Biochemist: The target is thymidine kinase: MYKKFFDGVIEVITGPMFSGKSDELIKRIKILTYADIKTLVIKPSVDYRFSQCEIVSRSGLKIPTFLARTTQEIRDLFTRDNYQAIAIDEIQFFDEEIVTFLEQIADKGIRVIVSGLDQDFRRKPFGSLPNLMAIAENVTKLQAVCSLCKRAATTTARKVLNEAQTLIGDQDEYEARCRACHSL

The starting minibinder is: MSNLEMIGYGLLQLKYHILNDLLSPEEVREFSQDIINFTRAEAEDIEYYVDLLEEIRDFAEEFAGKSEQAQVFFKEAKEALKEAREELAQ

The two are predicted to dock like this:
Amino acid sequence: MYKKFFDGVIEVITGPMFSGKSDELIKRIKILTYADIKTLVIKPSVDYRFSQCEIVSRSGLKIPTFLARTTQEIRDLFTRDNYQAIAIDEIQFFDEEIVTFLEQIADKGIRVIVSGLDQDFRRKPFGSLPNLMAIAENVTKLQAVCSLCKRAATTTARKVLNEAQTLIGDQDEYEARCRACHSL
Amino acid sequence: MSNLEMIGYGLLQLKYHILNDLLSPEEVREFSQDIINFTRAEAEDIEYYVDLLEEIRDFAEEFAGKSEQAQVFFKEAKEALKEAREELAQ
Repeated sequence: MYKKFFDGVIEVITGPMFSGKSDELIKRIKILTYADIKTLVIKPSVDYRFSQCEIVSRSGLKIPTFLARTTQEIRDLFTRDNYQAIAIDEIQFFDEEIVTFLEQIADKGIRVIVSGLDQDFRRKPFGSLPNLMAIAENVTKLQAVCSLCKRAATTTARKVLNEAQTLIGDQDEYEARCRACHSL
Repeated sequence: MSNLEMIGYGLLQLKYHILNDLLSPEEVREFSQDIINFTRAEAEDIEYYVDLLEEIRDFAEEFAGKSEQAQVFFKEAKEALKEAREELAQ
């Protein structure tokens, strides 16, 4: 799998918020690093002021990353060196061209690992992630703990907001829920 | 995640939801106000708050023409920036 001359693959890590997607992504990137596989690591950004050039998991694992706003910026970064692999966190935020780009480089022998949300808080397809799952050789669908019943959770739900306070961020507005509890 | 990263993540979520028509204009206004209020709490002085709002206004402007929802976000950012600049001038 980590040979210099192996076929390209697309691997998808998905699941609801709080399911450990970033931990799994960092783990796979670290394996590539130990195998001396030159890997481009990407995180979406609005602006460099609001983003750090690293992926940090809830467990505190860290890996350095480049920031990109669009698929074209990713293409530009990818062509600056002889990368053998690409890893992208929060892939759902990139434009639809990302699917075509990743397929093209996988056809050329590049290992592709992406992580992201497969569905939004209404349980609808989230961006390009479902299309990537359809063409991937490997899909890992992680689970979280349902905030209401504590069983395995596969969805992200918006919390019921009150007038007192609303905070930004994944823990302040959203929670993981199982199918049965999603709409409660 | 740092407070600045929380603002950035919120901006990415808001943009995605606006461009995919997942929020009403009223929900966009509320989410915009939440981001702006958090930004005010993050900034320790008015000059820094103005600097951050200028970045948020510029981000909102990039897609303001795409929909009514995008215009709502842009208007909220502009109004917050105007008010902050008036406070700075005092």

Structural biologist: Every structure and binding effect we discuss is computed rather than measured.

Biochemist: If Met6→Ile and Phe38→Tyr were the only differences from the starting binder, would binding remain the same?

Structural biologist: Yes, predicted binding stays about the same. The start has no reliable placement on the target. In the variant, Ile6 lies against target Gly169 and Gln171, and Tyr38 against target Ile168, without evident benefit. The start remains the working design.

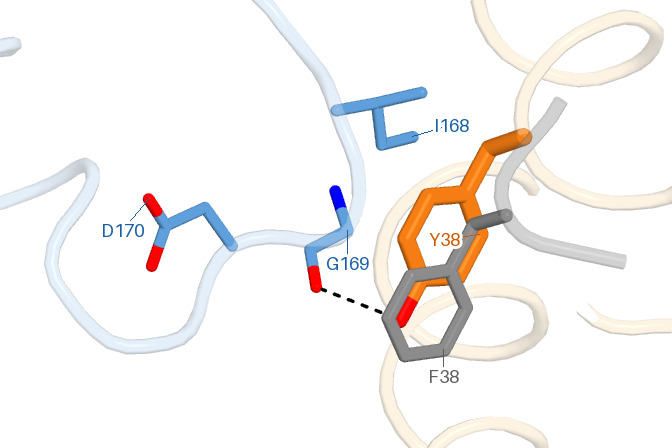
Phe38→Tyr near target Ile168, Gly169 and Asp170, with the old side chain gray, the new one orange and target residues blue. In every panel, a dashed line is a polar contact in that particular model; the description keeps to bonds found in a majority of the models.

Biochemist: Is binding enhanced by Leu12→Ser?

Structural biologist: No, it's predicted to diminish. Serine removes hydrophobic surface from helix 1, but neither version docks convincingly, so contacts can't explain the loss.

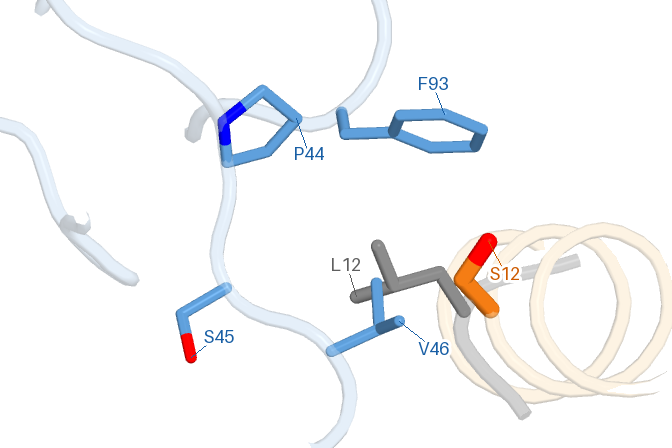
Leu12→Ser near target Pro44, Val46 and Phe93.

Biochemist: Where does Leu11→Val with Gln13→Leu land relative to the working design?

Structural biologist: Below it, in the predictions. One side chain shrinks and the other loses its polar amide, but the placement stays too uncertain to say why that hurts.

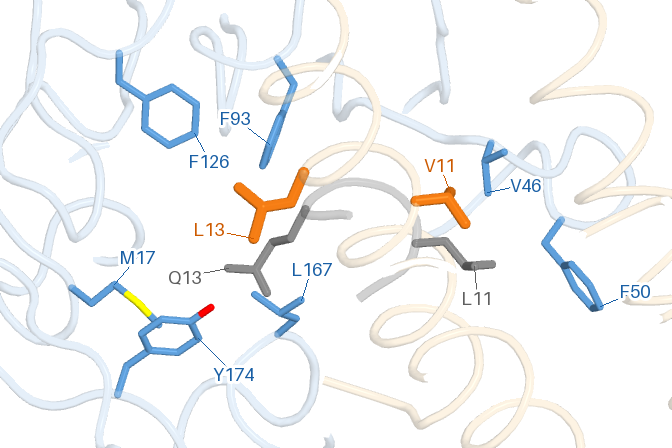
Leu11→Val and Gln13→Leu near target Val46, Phe50, Phe93 and Tyr174.

Biochemist: Does Gln13→Asp with Glu55→Ala weaken or strengthen the association?

Structural biologist: It greatly strengthens the predicted association, and both changes enter the working design. The binder now has a defined position: Asp13 grazes target Phe93 and Tyr174, while Ala55, in helix 3, nestles against target Asp47 and Phe50. Removing a negative charge beside that aspartate may help, though neither change is tested alone.

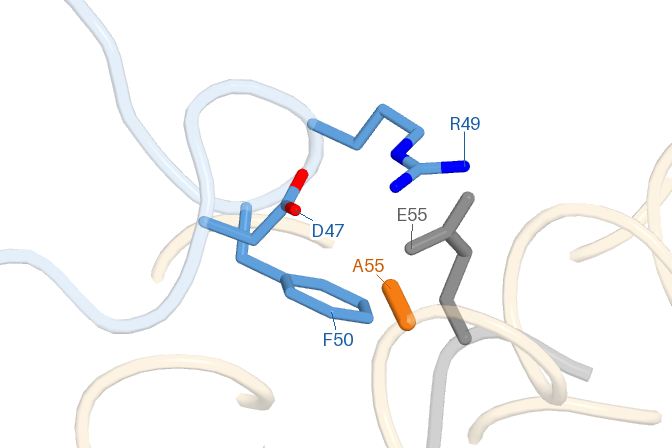
Glu55→Ala near target Asp47, Arg49 and Phe50.

Biochemist: Is Gly8→Ala with Leu22→Glu neutral for binding?

Structural biologist: No, it's predicted to be detrimental. Ala8, like glycine, only brushes target Val46 and Phe50. The binder's loop residue Leu22 rests against target Arg122; glutamate forms a salt bridge there but also approaches target Asp120, so repulsion may offset the attraction.

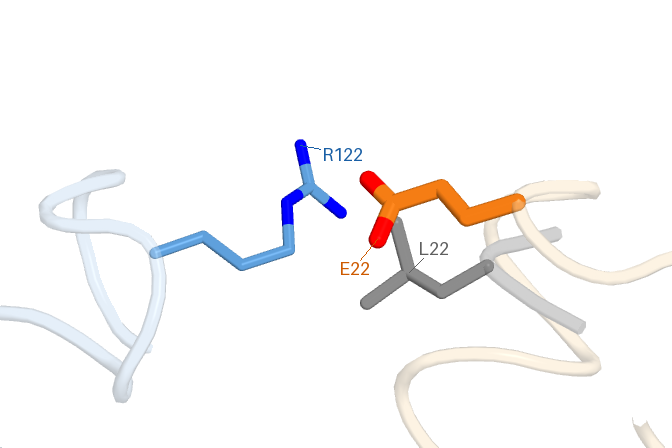
Leu22→Glu near target Arg122.

Biochemist: Does Asp13→Val with Leu19→Glu improve binding?

Structural biologist: No, it's modelled as roughly neutral, so neither is kept. Val13 sits more firmly against target Phe93 than aspartate does, but no longer grazes target Tyr174. Binder position 19 makes no lasting target contact either way.

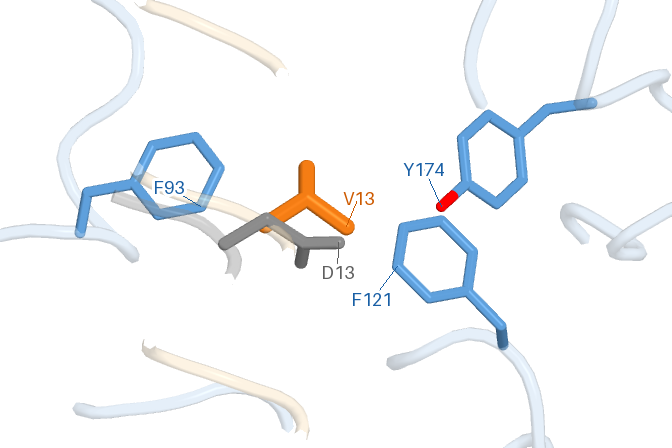
Asp13→Val near target Phe93, Phe121 and Tyr174.

Biochemist: If Gly8→Ile and Glu30→Asp were the only differences, would binding remain the same?

Structural biologist: No, it would be expected to increase, and both join the working design. Ile8 lies against target Ser45, Val46 and Phe50, plausibly covering hydrophobic surface that glycine leaves open. Asp30 loses a faint contact with target Ala164. The binder also shifts, gaining hydrogen bonds from Asp13 to target Tyr174 and from Tyr16 to target Asp120, so the credit is uncertain.

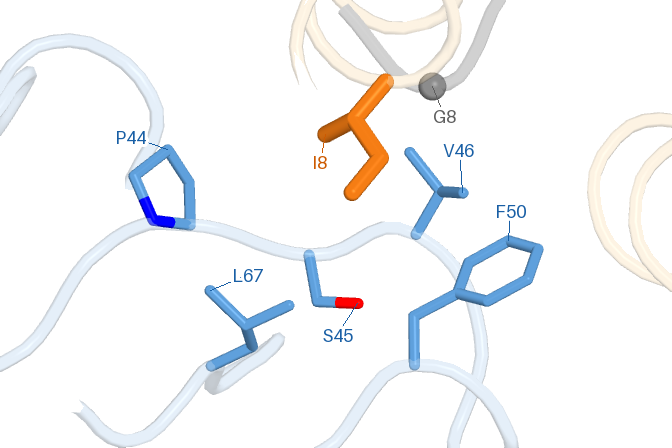
Gly8→Ile near target Ser45, Val46 and Phe50.

Biochemist: Is binding enhanced by Met6→Gln with Ala55→His?

Structural biologist: No, predicted binding is greatly diminished. Met6 rests on target Gly169, whereas glutamine only skims that loop. His55 hydrogen-bonds to target Asp47 and Arg49 and keeps alanine's contact with target Phe50. Burying a larger polar group may cost more than those bonds repay, but either change could be responsible.

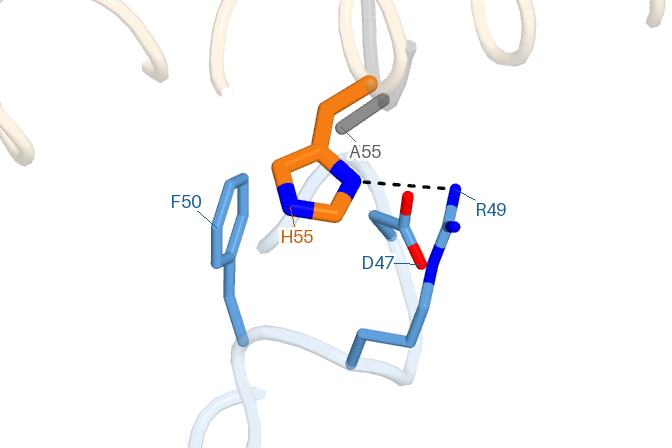
Ala55→His near target Asp47, Arg49 and Phe50.

Biochemist: Where does His17→Arg with Ala55→Lys land?

Structural biologist: Far below the working design in predicted binding. Arg17 trades histidine's contact with target Phe121 for a salt bridge to target Glu173 and a hydrogen bond to target Tyr174, and the binder shifts. However, Arg17 approaches target Arg158, and Lys55 approaches target Arg49. Both new positive charges may be repelled.

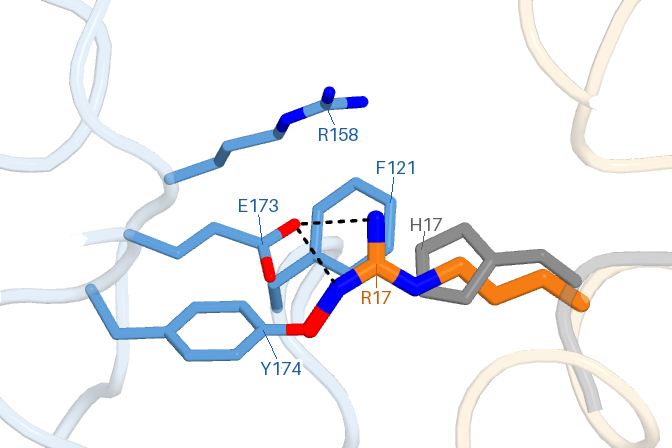
His17→Arg near target Phe121, Arg158, Glu173 and Tyr174.

Biochemist: Does His17→Glu weaken or strengthen the association?

Structural biologist: It weakens the modelled association. Glutamate forms a salt bridge with target Arg158 but, like arginine, gives up target Phe121. That suggests histidine's ring against this aromatic side chain is worth more than an ion pair.

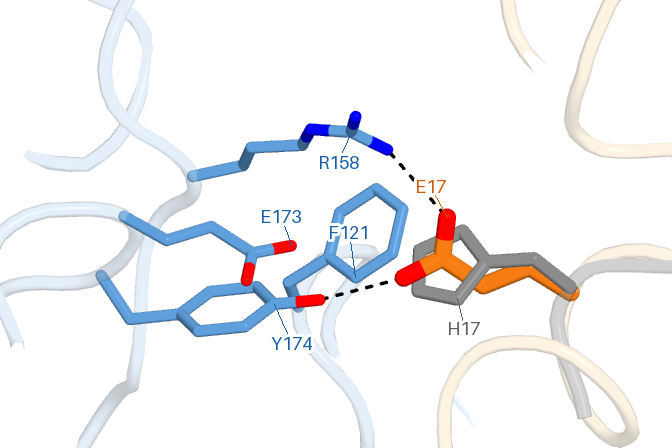
His17→Glu near target Phe121 and Arg158.

Biochemist: Is Met6→Ile alone a neutral change?

Structural biologist: Yes, it's predicted to be neutral, and methionine stays. The contact moves from target Gly169 to neighbouring Ile168, so either hydrophobic side chain seems to suit this loop.

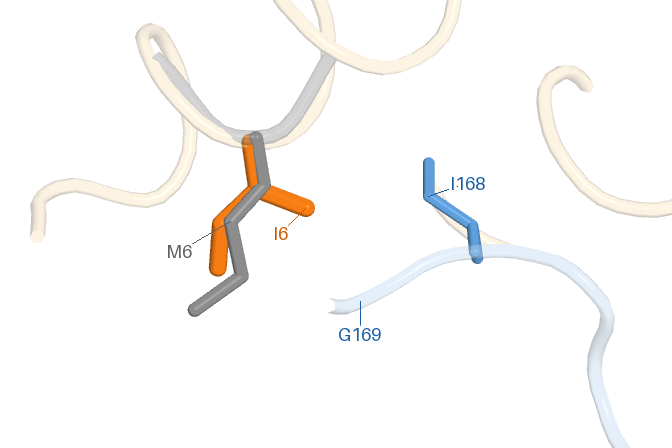
Met6→Ile near target Ile168 and Gly169.

Biochemist: Does Glu5→Ala improve binding?

Structural biologist: No, it makes predicted binding worse. Binder Glu5 forms a salt bridge with target Lys43, while the short, uncharged alanine holds no steady contact. Losing that pairing is the likely cost, although other contacts rearrange too.

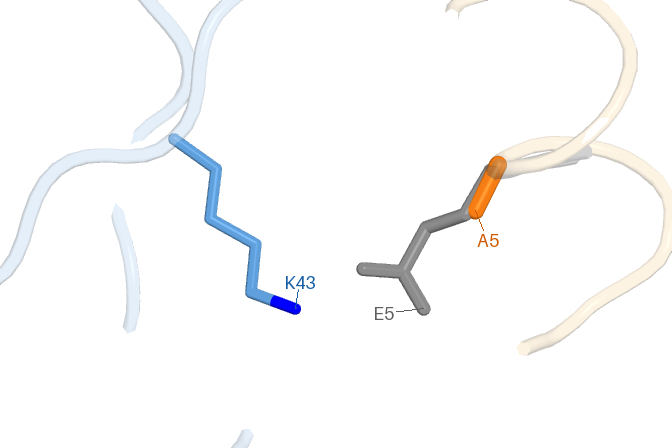
Glu5→Ala near target Lys43.

Biochemist: If Gly10→Met were this round's only difference, would binding remain the same?

Structural biologist: No, computed binding increases, and Met10 joins the working design. Glycine hardly reaches target Ile168; methionine extends onto target Glu173 and Tyr174, where its flexible, nonpolar chain probably suits the aromatic ring. The binder shifts, bringing Met6 onto target Tyr174 and Tyr9 onto target Met17 and Phe93, while Tyr16 loses its hydrogen bond to target Asp120.

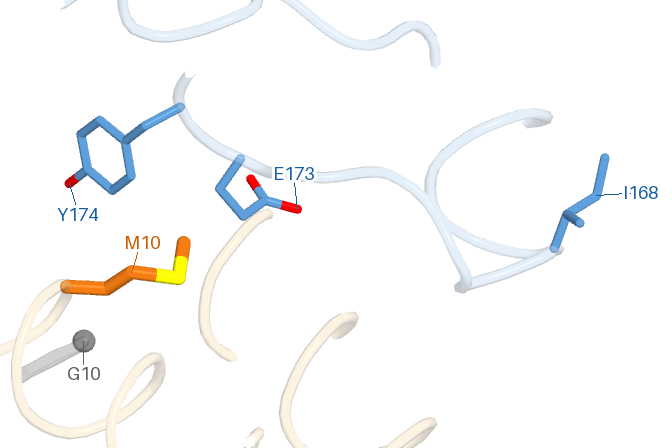
Gly10→Met near target Ile168, Glu173 and Tyr174.

Biochemist: Is binding enhanced by Ile8→Phe with Ala55→Glu?

Structural biologist: No, it's expected to diminish. Phe8 keeps target Phe50 and adds target Val46. Glu55 pairs with target Arg49, but binder Asp58 loses its own salt bridge to that arginine, and the new charge sits near target Asp47. It may merely exchange one bridge for another while adding repulsion, though Phe8 could also contribute.

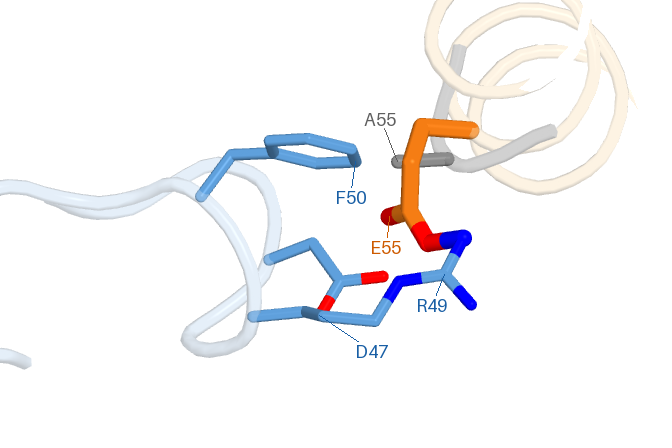
Ala55→Glu near target Asp47, Arg49 and Phe50.

Biochemist: Where does Leu12→Ile land?

Structural biologist: Far below the working design, by prediction. Both isomers contact target Pro44, Val46 and Phe93, so the contacts don't explain it. Since serine also fares worse here, I infer that the site needs leucine's shape as well as its hydrophobicity; isoleucine branches closer to the backbone.

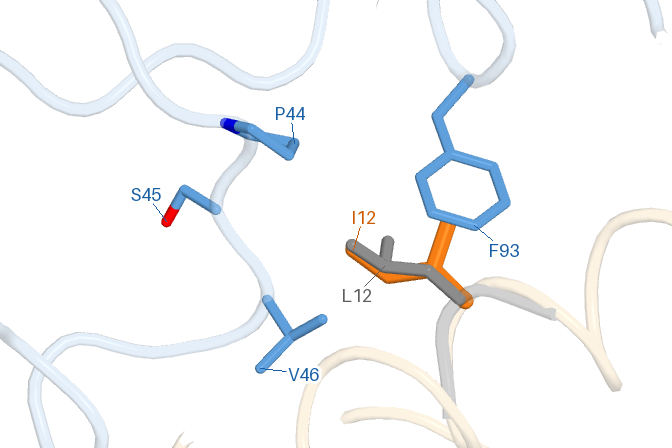
Leu12→Ile near target Pro44, Val46 and Phe93.

Biochemist: Does Ile8→Trp with Asp13→Phe weaken or strengthen the association?

Structural biologist: It weakens the predicted association. Where Ile8 touches target Phe50, tryptophan also spreads onto target Lys43, Val46 and Glu90, and hydrogen-bonds to the target's Ser51 and Pro44 backbone. Phe13 reaches more hydrophobic residues, including target Leu117 and Phe126, but loses aspartate's hydrogen bond to target Tyr174. Binder Asp58 also loses its salt bridge. The added bulk may disturb the fit elsewhere.

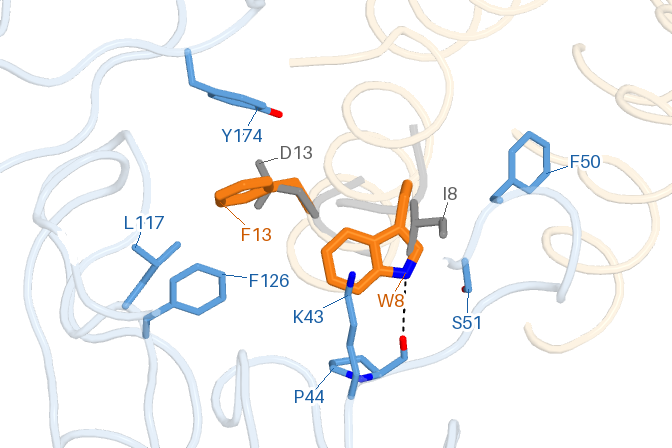
Ile8→Trp and Asp13→Phe near target Pro44, Phe50, Ser51, Phe126 and Tyr174.

Biochemist: Which design ranks highest overall?

Structural biologist: The one carrying Gly8→Ile, Gly10→Met, Gln13→Asp, Glu30→Asp and Glu55→Ala. Its interface is confidently modelled, and its predicted binding is far better than the start's: MSNLEMIIYMLLDLKYHILNDLLSPEEVRDFSQDIINFTRAEAEDIEYYVDLLEAIRDFAEEFAGKSEQAQVFFKEAKEALKEAREELAQ

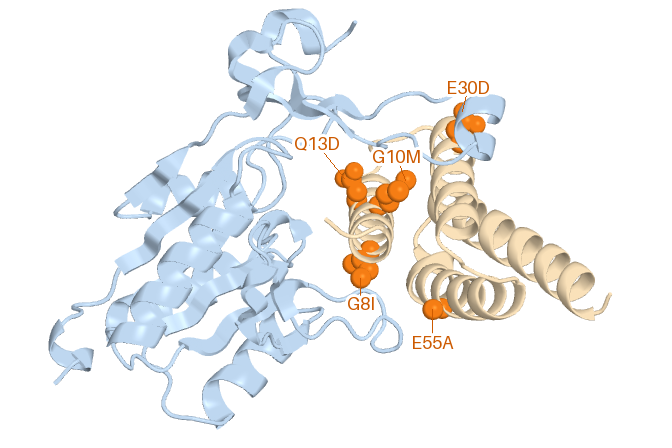
The whole complex, with the target pale blue, the binder pale orange and side chains that differ from the start as orange spheres.

Biochemist: What does this target want from a binder?

Structural biologist: The predictions favor a largely hydrophobic face on helix 1: Leu12 against target Pro44, Val46 and Phe93, Met10 against target Tyr174, and Ile7 and Leu11 around target Phe50. Flanking these, they favor Glu5 near target Lys43 and the His17 ring against target Phe121.

Paired changes point more tentatively to isoleucine at binder position 8, aspartate or valine at 13, leucine at 22 and a small, uncharged alanine at 55. Position 6 accepts methionine or isoleucine.

The predictions discourage replacing binder Leu12, putting large aromatics at 8 and 13 together, and adding charges where the target mixes both signs, as at its Asp47 and Arg49, Asp120 and Arg122, or Arg158 and Glu173. A salt bridge gained there often brings a like charge close as well.